Side-chain replacements in a nanobody against a DUF1822 family protein

The starting design was a nanobody modelled with all three binding loops against its target, a DUF1822 family protein from Cyanophyceae (possibly a single domain of it). Every structure and binding verdict here came from computation, and none from measurement.

Target sequence: MLVSFSHEQIQLGIKYEPSALVTEHLELCHYQVCGYWDEEDNFYEEITLPSPLSAELAIGAIGVTGKHRWIKLTFDLKADNQDGLNYQEPQKIGELTLTYNENLEFLDENWRLDVSCPLLIAKPQTQD

Starting nanobody: QVQLVESGGGLVQAGDSLRLSCAASGRTSGILAIGWFRQALGKEREFVAVIRINLGDTYYTDSVKGRFTISRDNAKNTVYLQMNSLKPEDTAVYYCARVLTSNKDLWPPAKYYNYWGQGTQVTVSS

The two are predicted to dock like this:
């Protein structure tokens, strides 16, 4: 069952500048993603993200699962020009989805990263 | 950024109970889960339990199931570890830490945690 989200809830997301949520999250995780499986089932103990990253809200979704209302925000992550001598468009390095409940409390994160991108430093699994 | 502080340790007898607290301060709104680890003298840090702060689901290592309970009080930004039926082999420094990954299969290894607290000593005498 879909429940209509209030106008106020949508405006709060817009008012708080959604890209700032990504900046906060990146600082909390120190620009590192731990324990990442790519689409080819390769495992990386750690992926270091370039700093700074820009985040652009690509998808905003609201819904209900059972009795729980949720908000999912999916951001495109882009790194700035790496060659100071020549302009280049920011390069998309992946996506981050942040999930919140209706009180804007953080529930979950999901990454989708382009591990072939040379701007990422991917550390493969170390055997113990 | 985030600071975690353990308390509640002490010296007890086998069979006793203790409750440990992990108080979180700073930028806590982005914390997915907090886990408890313990380290006995001369051993590596061992996973004990973890809880997702806002979803409330829990995971335990086998040796503590049925005896230890992890819980949270989000109004106080505090995670608890209730330890019942304590044994001498539970003697260790207990640490809390914030999990780095949303992949539940990776919650037991200590390397996927940060913001470790200073630890609180639990000593269980026979």
């Amino acid at each position: 069952m879909l429940v209509s989200f209030s106008h106020e809830q949508i405006q709060l997301g817009i008012k708080y500048e959604p890209s700032a949520l990504v900046t906060e999250h990146l600082e909390l995780c120190h620009y590192q993603v731990c324990g990442y499986w790519d689409e080819e089932d390769n495992f990386y103990e750690e992926i270091t993200l370039p700093s700074p990253l820009s985040a652009e809200l690509a998808i905003g979704a609201i819904g209900v699962t059972g009795k729980h209302r949720w908000i999912k925000l999916t951001f495109d992550l882009k790194a700035d020009n790496q060659d100071g001598l020549n302009y280049q468009e920011p390069q998309k390095i992946g996506e981050l989805t942040l999930t919140y409940n209706e009180n804007l409390e953080f529930l979950d994160e999901n990454w989708r990263l382009d591990v072939s991108c040379p701007l990422l430093i991917a550390k493969p699994q170390t055997q113990d | 950024q985030v600071q975690l502080v353990e308390s509640g340790g002490g010296l007890v007898q086998a069979g006793d109970s203790l409750r440990l607290s992990c108080a979180a301060s700073g930028r806590t709104s982005g914390i997915l889960a907090i886990g408890w680890f313990r380290q006995a003298l001369g051993k590596e840090r061992e996973f004990v339990a973890v809880i997702r702060i806002n979803l409330g689901d829990t995971y335990y290592t086998d040796s503590v199931k049925g005896r230890f309970t992890i819980s949270r009080d989000n109004a106080k930004n505090t995670v608890y570890l209730q330890m019942n039926s304590l044994k001498p082999e539970d003697t260790a420094v207990y640490y809390c830490a914030r999990v780095l990954t949303s992949n539940k299969d990776l919650w037991p290894p200590a390397k996927y945690y940060n913001y470790w607290g200073q630890g609180t000593q639990v000593t269980v005498s026979s």

Numbering runs sequentially along each chain, without an antibody scheme. In CDR1, Arg27 formed a salt bridge with the target's Glu27, and Leu32 rested against its Phe106 and Asp108. CDR2 met the target's Phe106 and Leu107. CDR3 reached from the target's helical Leu28 across the strand residues Cys34, Gly35, Phe43, Glu45 and Glu109.

In the first step, R52H tightened the predicted hold on the target relative to the starting design. In CDR2, Arg52 had only grazed the target's Asp108. Histidine lay against the target's Leu107 and hydrogen-bonded to its backbone, while the binder's Ser102 gained contact with the target's Glu109. A compact polar ring probably suited this strand edge better than a long, flexible chain. His52 was carried forward.

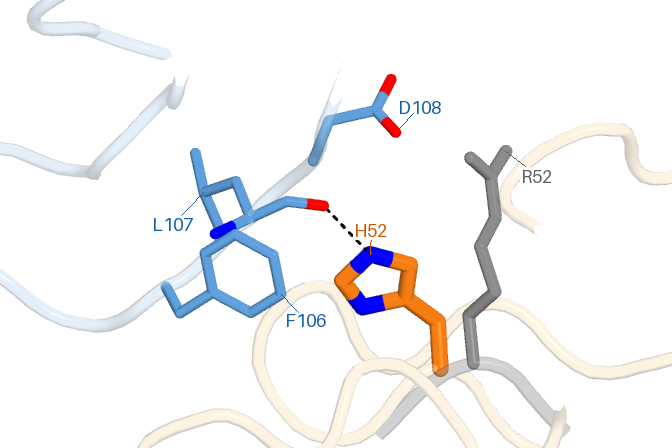
R52H beside the target's Phe106, Leu107 and Asp108, with the old side chain gray, the new one orange and target residues blue. Throughout, dashed lines are the polar contacts of just the one model drawn; the text follows the consensus of the predictions, so the two can differ.

Next to the best design so far, the R98H variant was predicted to bind far worse. Arg98, in CDR3, had touched the target's Leu28 and hydrogen-bonded to its backbone. The variant could not be placed reliably and was dropped. Histidine may have been too short to reach.

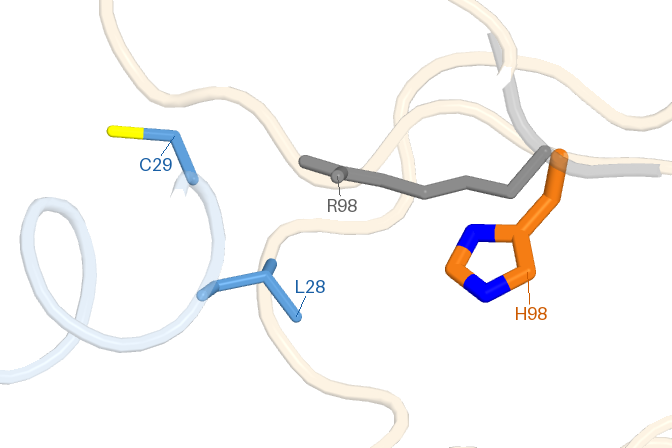
R98H, overlaid on the earlier pose, near the target's Leu28 and Cys29.

In the model, R27T+H52R appeared to leave the binder much worse at binding. Arg27 had formed salt bridges with the target's Glu24 and Glu27, which neutral threonine cannot do, and the second replacement undid the histidine at the target's Leu107. No dependable pose emerged. Since the starting design had tolerated Arg52, the lost charge probably contributed. Neither replacement was kept.

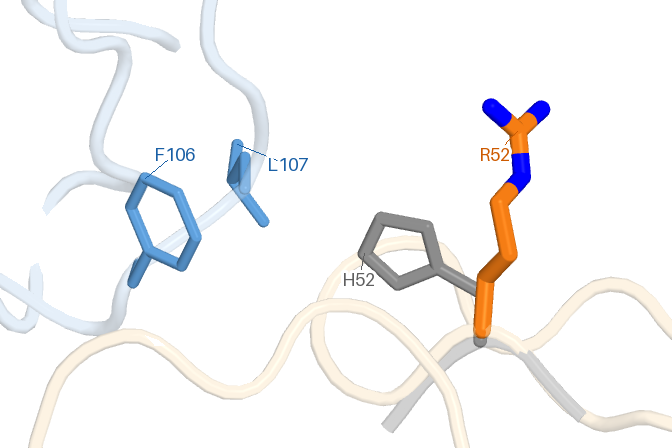
H52R, overlaid on the earlier pose, near the target's Phe106 and Leu107.

Predicted affinity for Y112H+Y115I fell sharply. In CDR3, Tyr112 had only brushed the target's Cys34, Gly35, Phe43 and Glu45, whereas Tyr115 leaned on and hydrogen-bonded to its His30. Isoleucine has no hydroxyl to offer there, but with the pose uncertain, neither replacement could be singled out. Both tyrosines stayed.

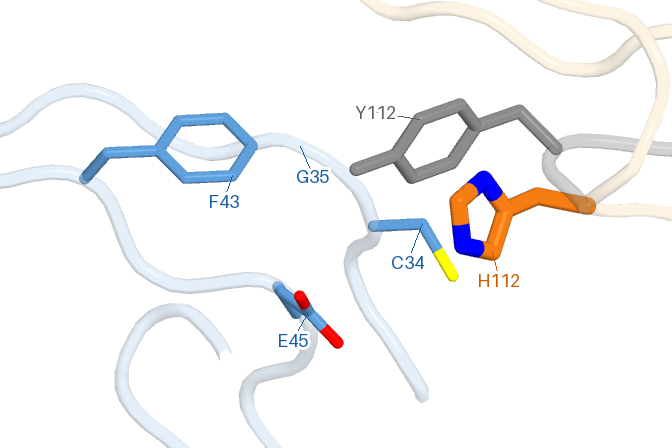
Y112H, overlaid on the earlier pose, near the target's Cys34, Gly35, Phe43 and Glu45.

When R27K+G30Q was compared with the best design so far, its computed binding was judged better. Lys27 kept the salt bridge to the target's Glu27 but gave up Glu24. Gly30, also in CDR1, had scarcely met the target's Leu28 and Phe106. Glutamine reached against that Phe106 and hydrogen-bonded to the target's His25, Tyr100 and Leu21 backbone. An amide can both donate and accept hydrogen bonds, which plausibly suited this site, though its effect was not isolated. Both replacements were carried forward.

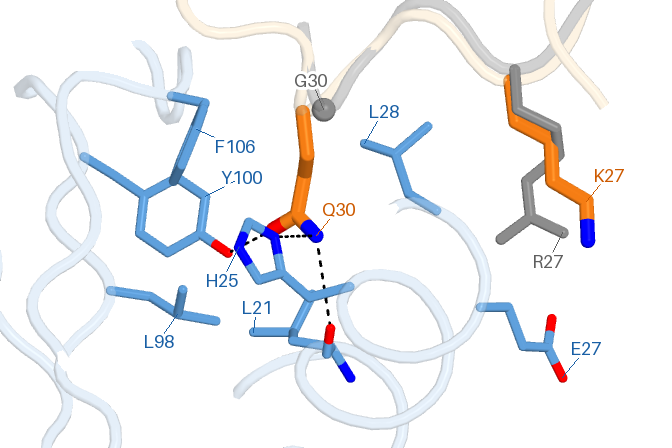
R27K and G30Q among the target's Leu21, His25, Glu27, Tyr100 and Phe106.

For this binder, Q30V+L106F was predicted to hinder binding severely. Valine could not supply the hydrogen bonds of Gln30, and phenylalanine added bulk where CDR3's Leu106 had nestled against the target's Gly35 and Phe43. Either might explain why the variant found no convincing placement, and it was discarded.

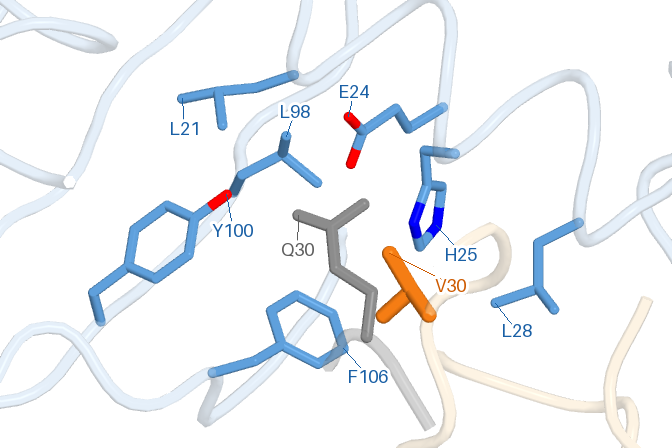
Q30V, overlaid on the earlier pose, near the target's Leu21, His25, Tyr100 and Phe106.

K27N+R98I left the modelled hold far looser. Lys27 had paired with the target's Glu27, and Arg98 by now simply rested against its Leu28. Removing both positive charges near an acidic helix may have been costly, although no trustworthy pose was available to show it. The pair was dropped.

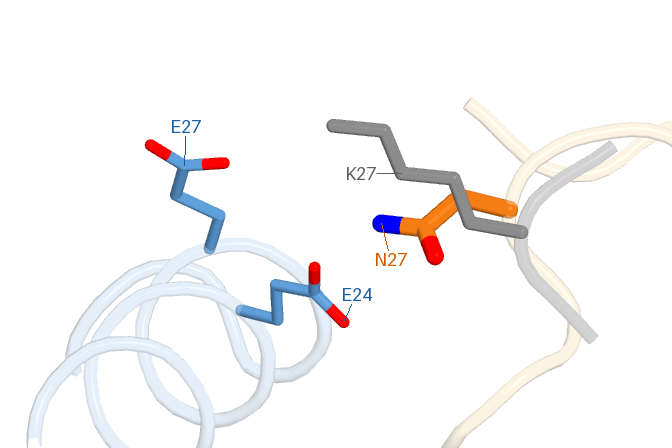
K27N, overlaid on the earlier pose, near the target's Glu24 and Glu27.

Against the best design so far, L32W+T101I was expected to bind much worse. The binder's Leu32 had sat against the target's Phe106, and Thr101 had hydrogen-bonded to its Cys34 backbone. Tryptophan is much larger than leucine, and isoleucine lacks threonine's hydroxyl, so crowding and lost polarity were both possible. The pose was unreliable, and neither replacement was retained.

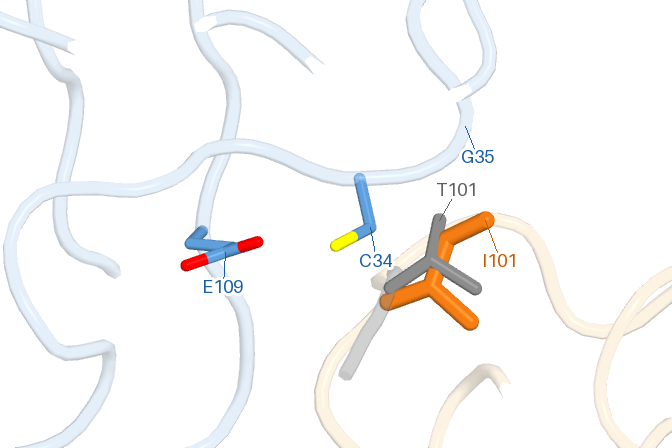
T101I near the target's Cys34, Gly35 and Glu109.

H52F+T101S appeared in the model to make a worse binder. Phe52 had no lasting target contact, losing histidine's bond to Leu107. Ser101 only skimmed the target's Cys34 and Gly35, and neighboring Ser102 lost its hold on the target's Glu109. Since serine retains a hydroxyl, threonine's branched shape may also have mattered. His52 and Thr101 remained.

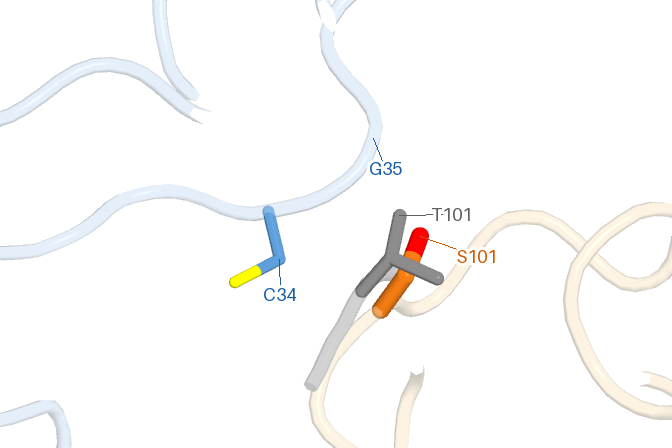
T101S near the target's Cys34 and Gly35.

Predicted affinity dropped steeply with L32F+N54P. Phe32 still met the target's Phe106 and added Leu107. Pro54, in CDR2, touched the target's Glu105 and Leu107 but lost asparagine's hydrogen bond to the Phe106 backbone, as proline has no donor. Elsewhere, Gln30 lost its bond to the target's Leu21, and Ser102 its close fit against Glu109. The new nonpolar contacts apparently did not compensate, and the variant was rejected.

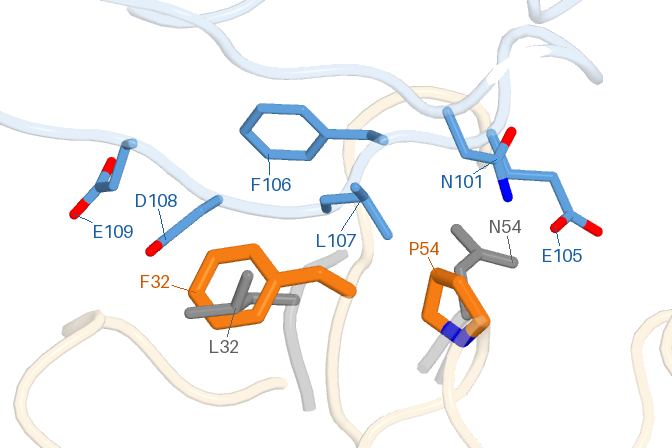
L32F and N54P near the target's Glu105, Phe106 and Leu107.

R98H was then assessed on the updated best design so far, and its computed binding was judged far worse. Again no credible pose formed. Arg98 had been touching the target's Leu28 without a hydrogen bond, so its value probably went beyond that bond, perhaps to reach, charge or support of the loop. Arginine stayed.

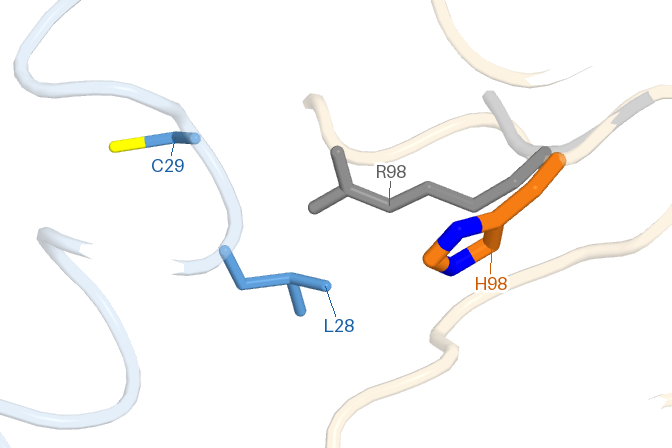
R98H, overlaid on the preceding design's pose, beside the target's Leu28 and Cys29.

K27R+L32Y was a large predicted hindrance to binding. Arg27 preserved the salt bridge to the target's Glu27, and Tyr32 touched its Phe106 and Glu109. However, Gln30 lost its bond to the target's Tyr100, while Asn54 and Ser102 no longer nestled against the target's Phe106 and Glu109, respectively. The larger ring may have displaced its neighbors, though it was never tested alone. Both replacements were dropped.

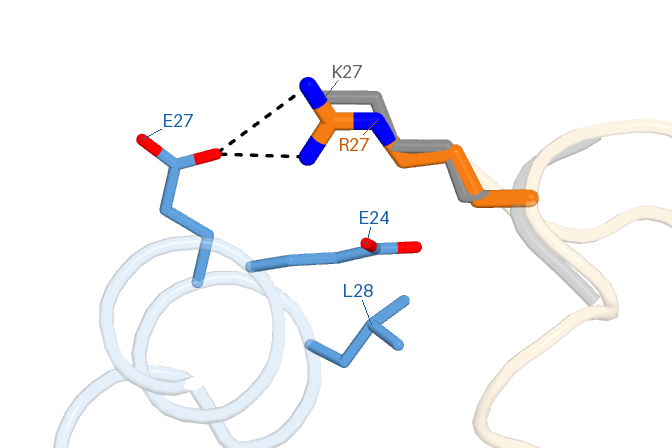
K27R near the target's Glu24, Glu27 and Leu28.

L100F loosened the predicted hold. In CDR3, both the old leucine and the new phenylalanine lay against the target's Cys34, so the contacts did not explain the decline. It was not kept.

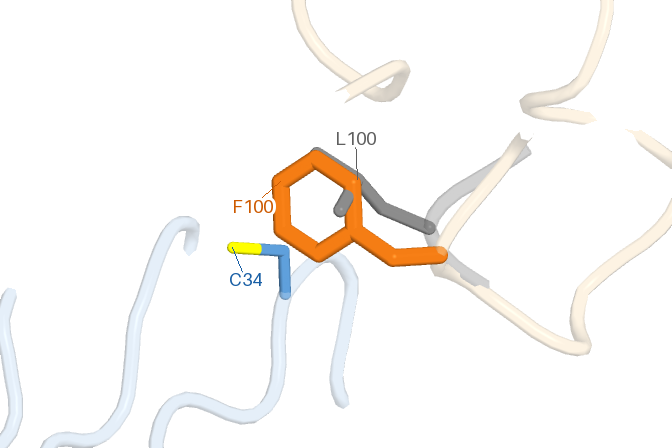
L100F beside the target's Cys34.

Next to the best design so far, L100Q+P109R was predicted to bind better. Gln100 retained leucine's contact with the target's Cys34 and added a hydrogen bond to its Cys29 backbone, while the binder's Asn114 gained one to the target's Leu28 backbone. Neither proline nor arginine at binder position 109 touched the target consistently. The amide offered a plausible explanation, but an indirect effect of Arg109 on CDR3 remained possible. Both were carried forward.

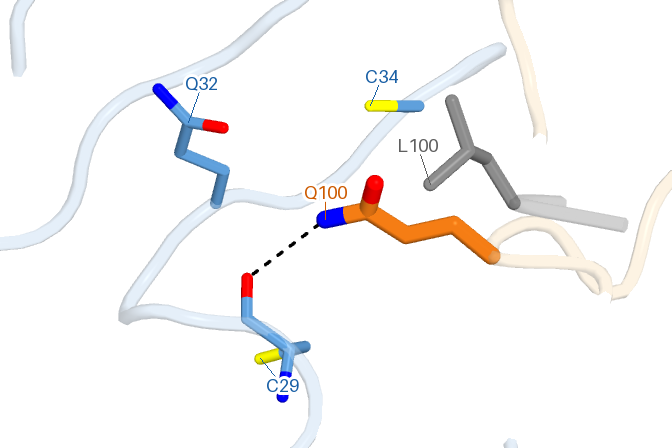
L100Q near the target's Cys29, Gln32 and Cys34.

In the model, H52V+L106H appeared to weaken binding greatly. Val52 lost histidine's contact and hydrogen bond with the target's Leu107. His106 still lay against the target's Gly35 and Phe43, though a polar ring may have suited that greasy patch less than leucine did. The two effects could not be separated, and the variant was dropped.

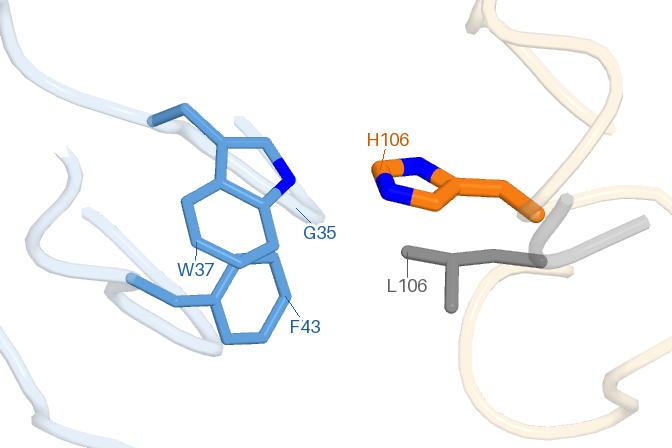
L106H near the target's Gly35, Trp37 and Phe43.

The best design overall carried R27K+G30Q+R52H+L100Q+P109R. It had a confidently modelled interface and was predicted to bind far better than the start.

Final nanobody: QVQLVESGGGLVQAGDSLRLSCAASGKTSQILAIGWFRQALGKEREFVAVIHINLGDTYYTDSVKGRFTISRDNAKNTVYLQMNSLKPEDTAVYYCARVQTSNKDLWPRAKYYNYWGQGTQVTVSS

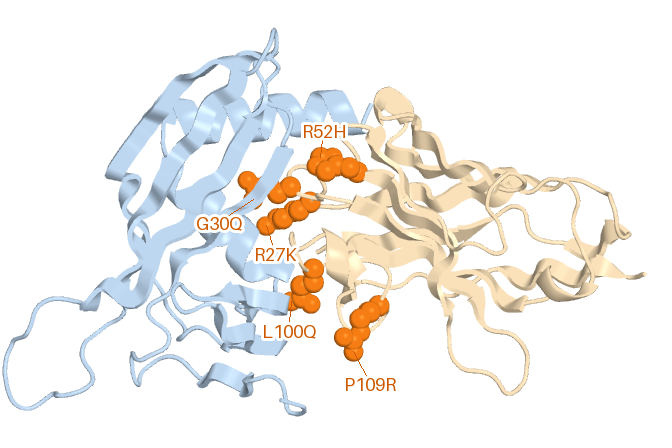
The final complex, with the target pale blue, the binder pale orange and side chains that differ from the start as orange spheres.

On this target, the predictions favored polar side chains that both fit closely and hydrogen-bond, often to exposed backbone. These were the binder's Gln30 at the target's Leu21, His25 and Tyr100, His52 and Asn54 at its Leu107 and Phe106, Gln100 and Thr101 at its Cys29 and Cys34, Ser102 at its Glu109, and Tyr115 at its His30. They also favored a positive residue at binder position 27 near the acidic helix, although the final Lys27 rested against the target's Glu24 without a salt bridge. Arg98 was preferred at the target's Leu28, and Lys111 paired with its Glu45. Leucine suited binder positions 32 and 106, facing the target's Phe106 and Phe43, respectively.

The predictions disfavored histidine at binder position 98 and phenylalanine at 100, each tested alone. Paired replacements argued more tentatively against rings at 32 or 106, neutral residues at 27, and nonpolar substitutes for the hydrogen-bonding side chains.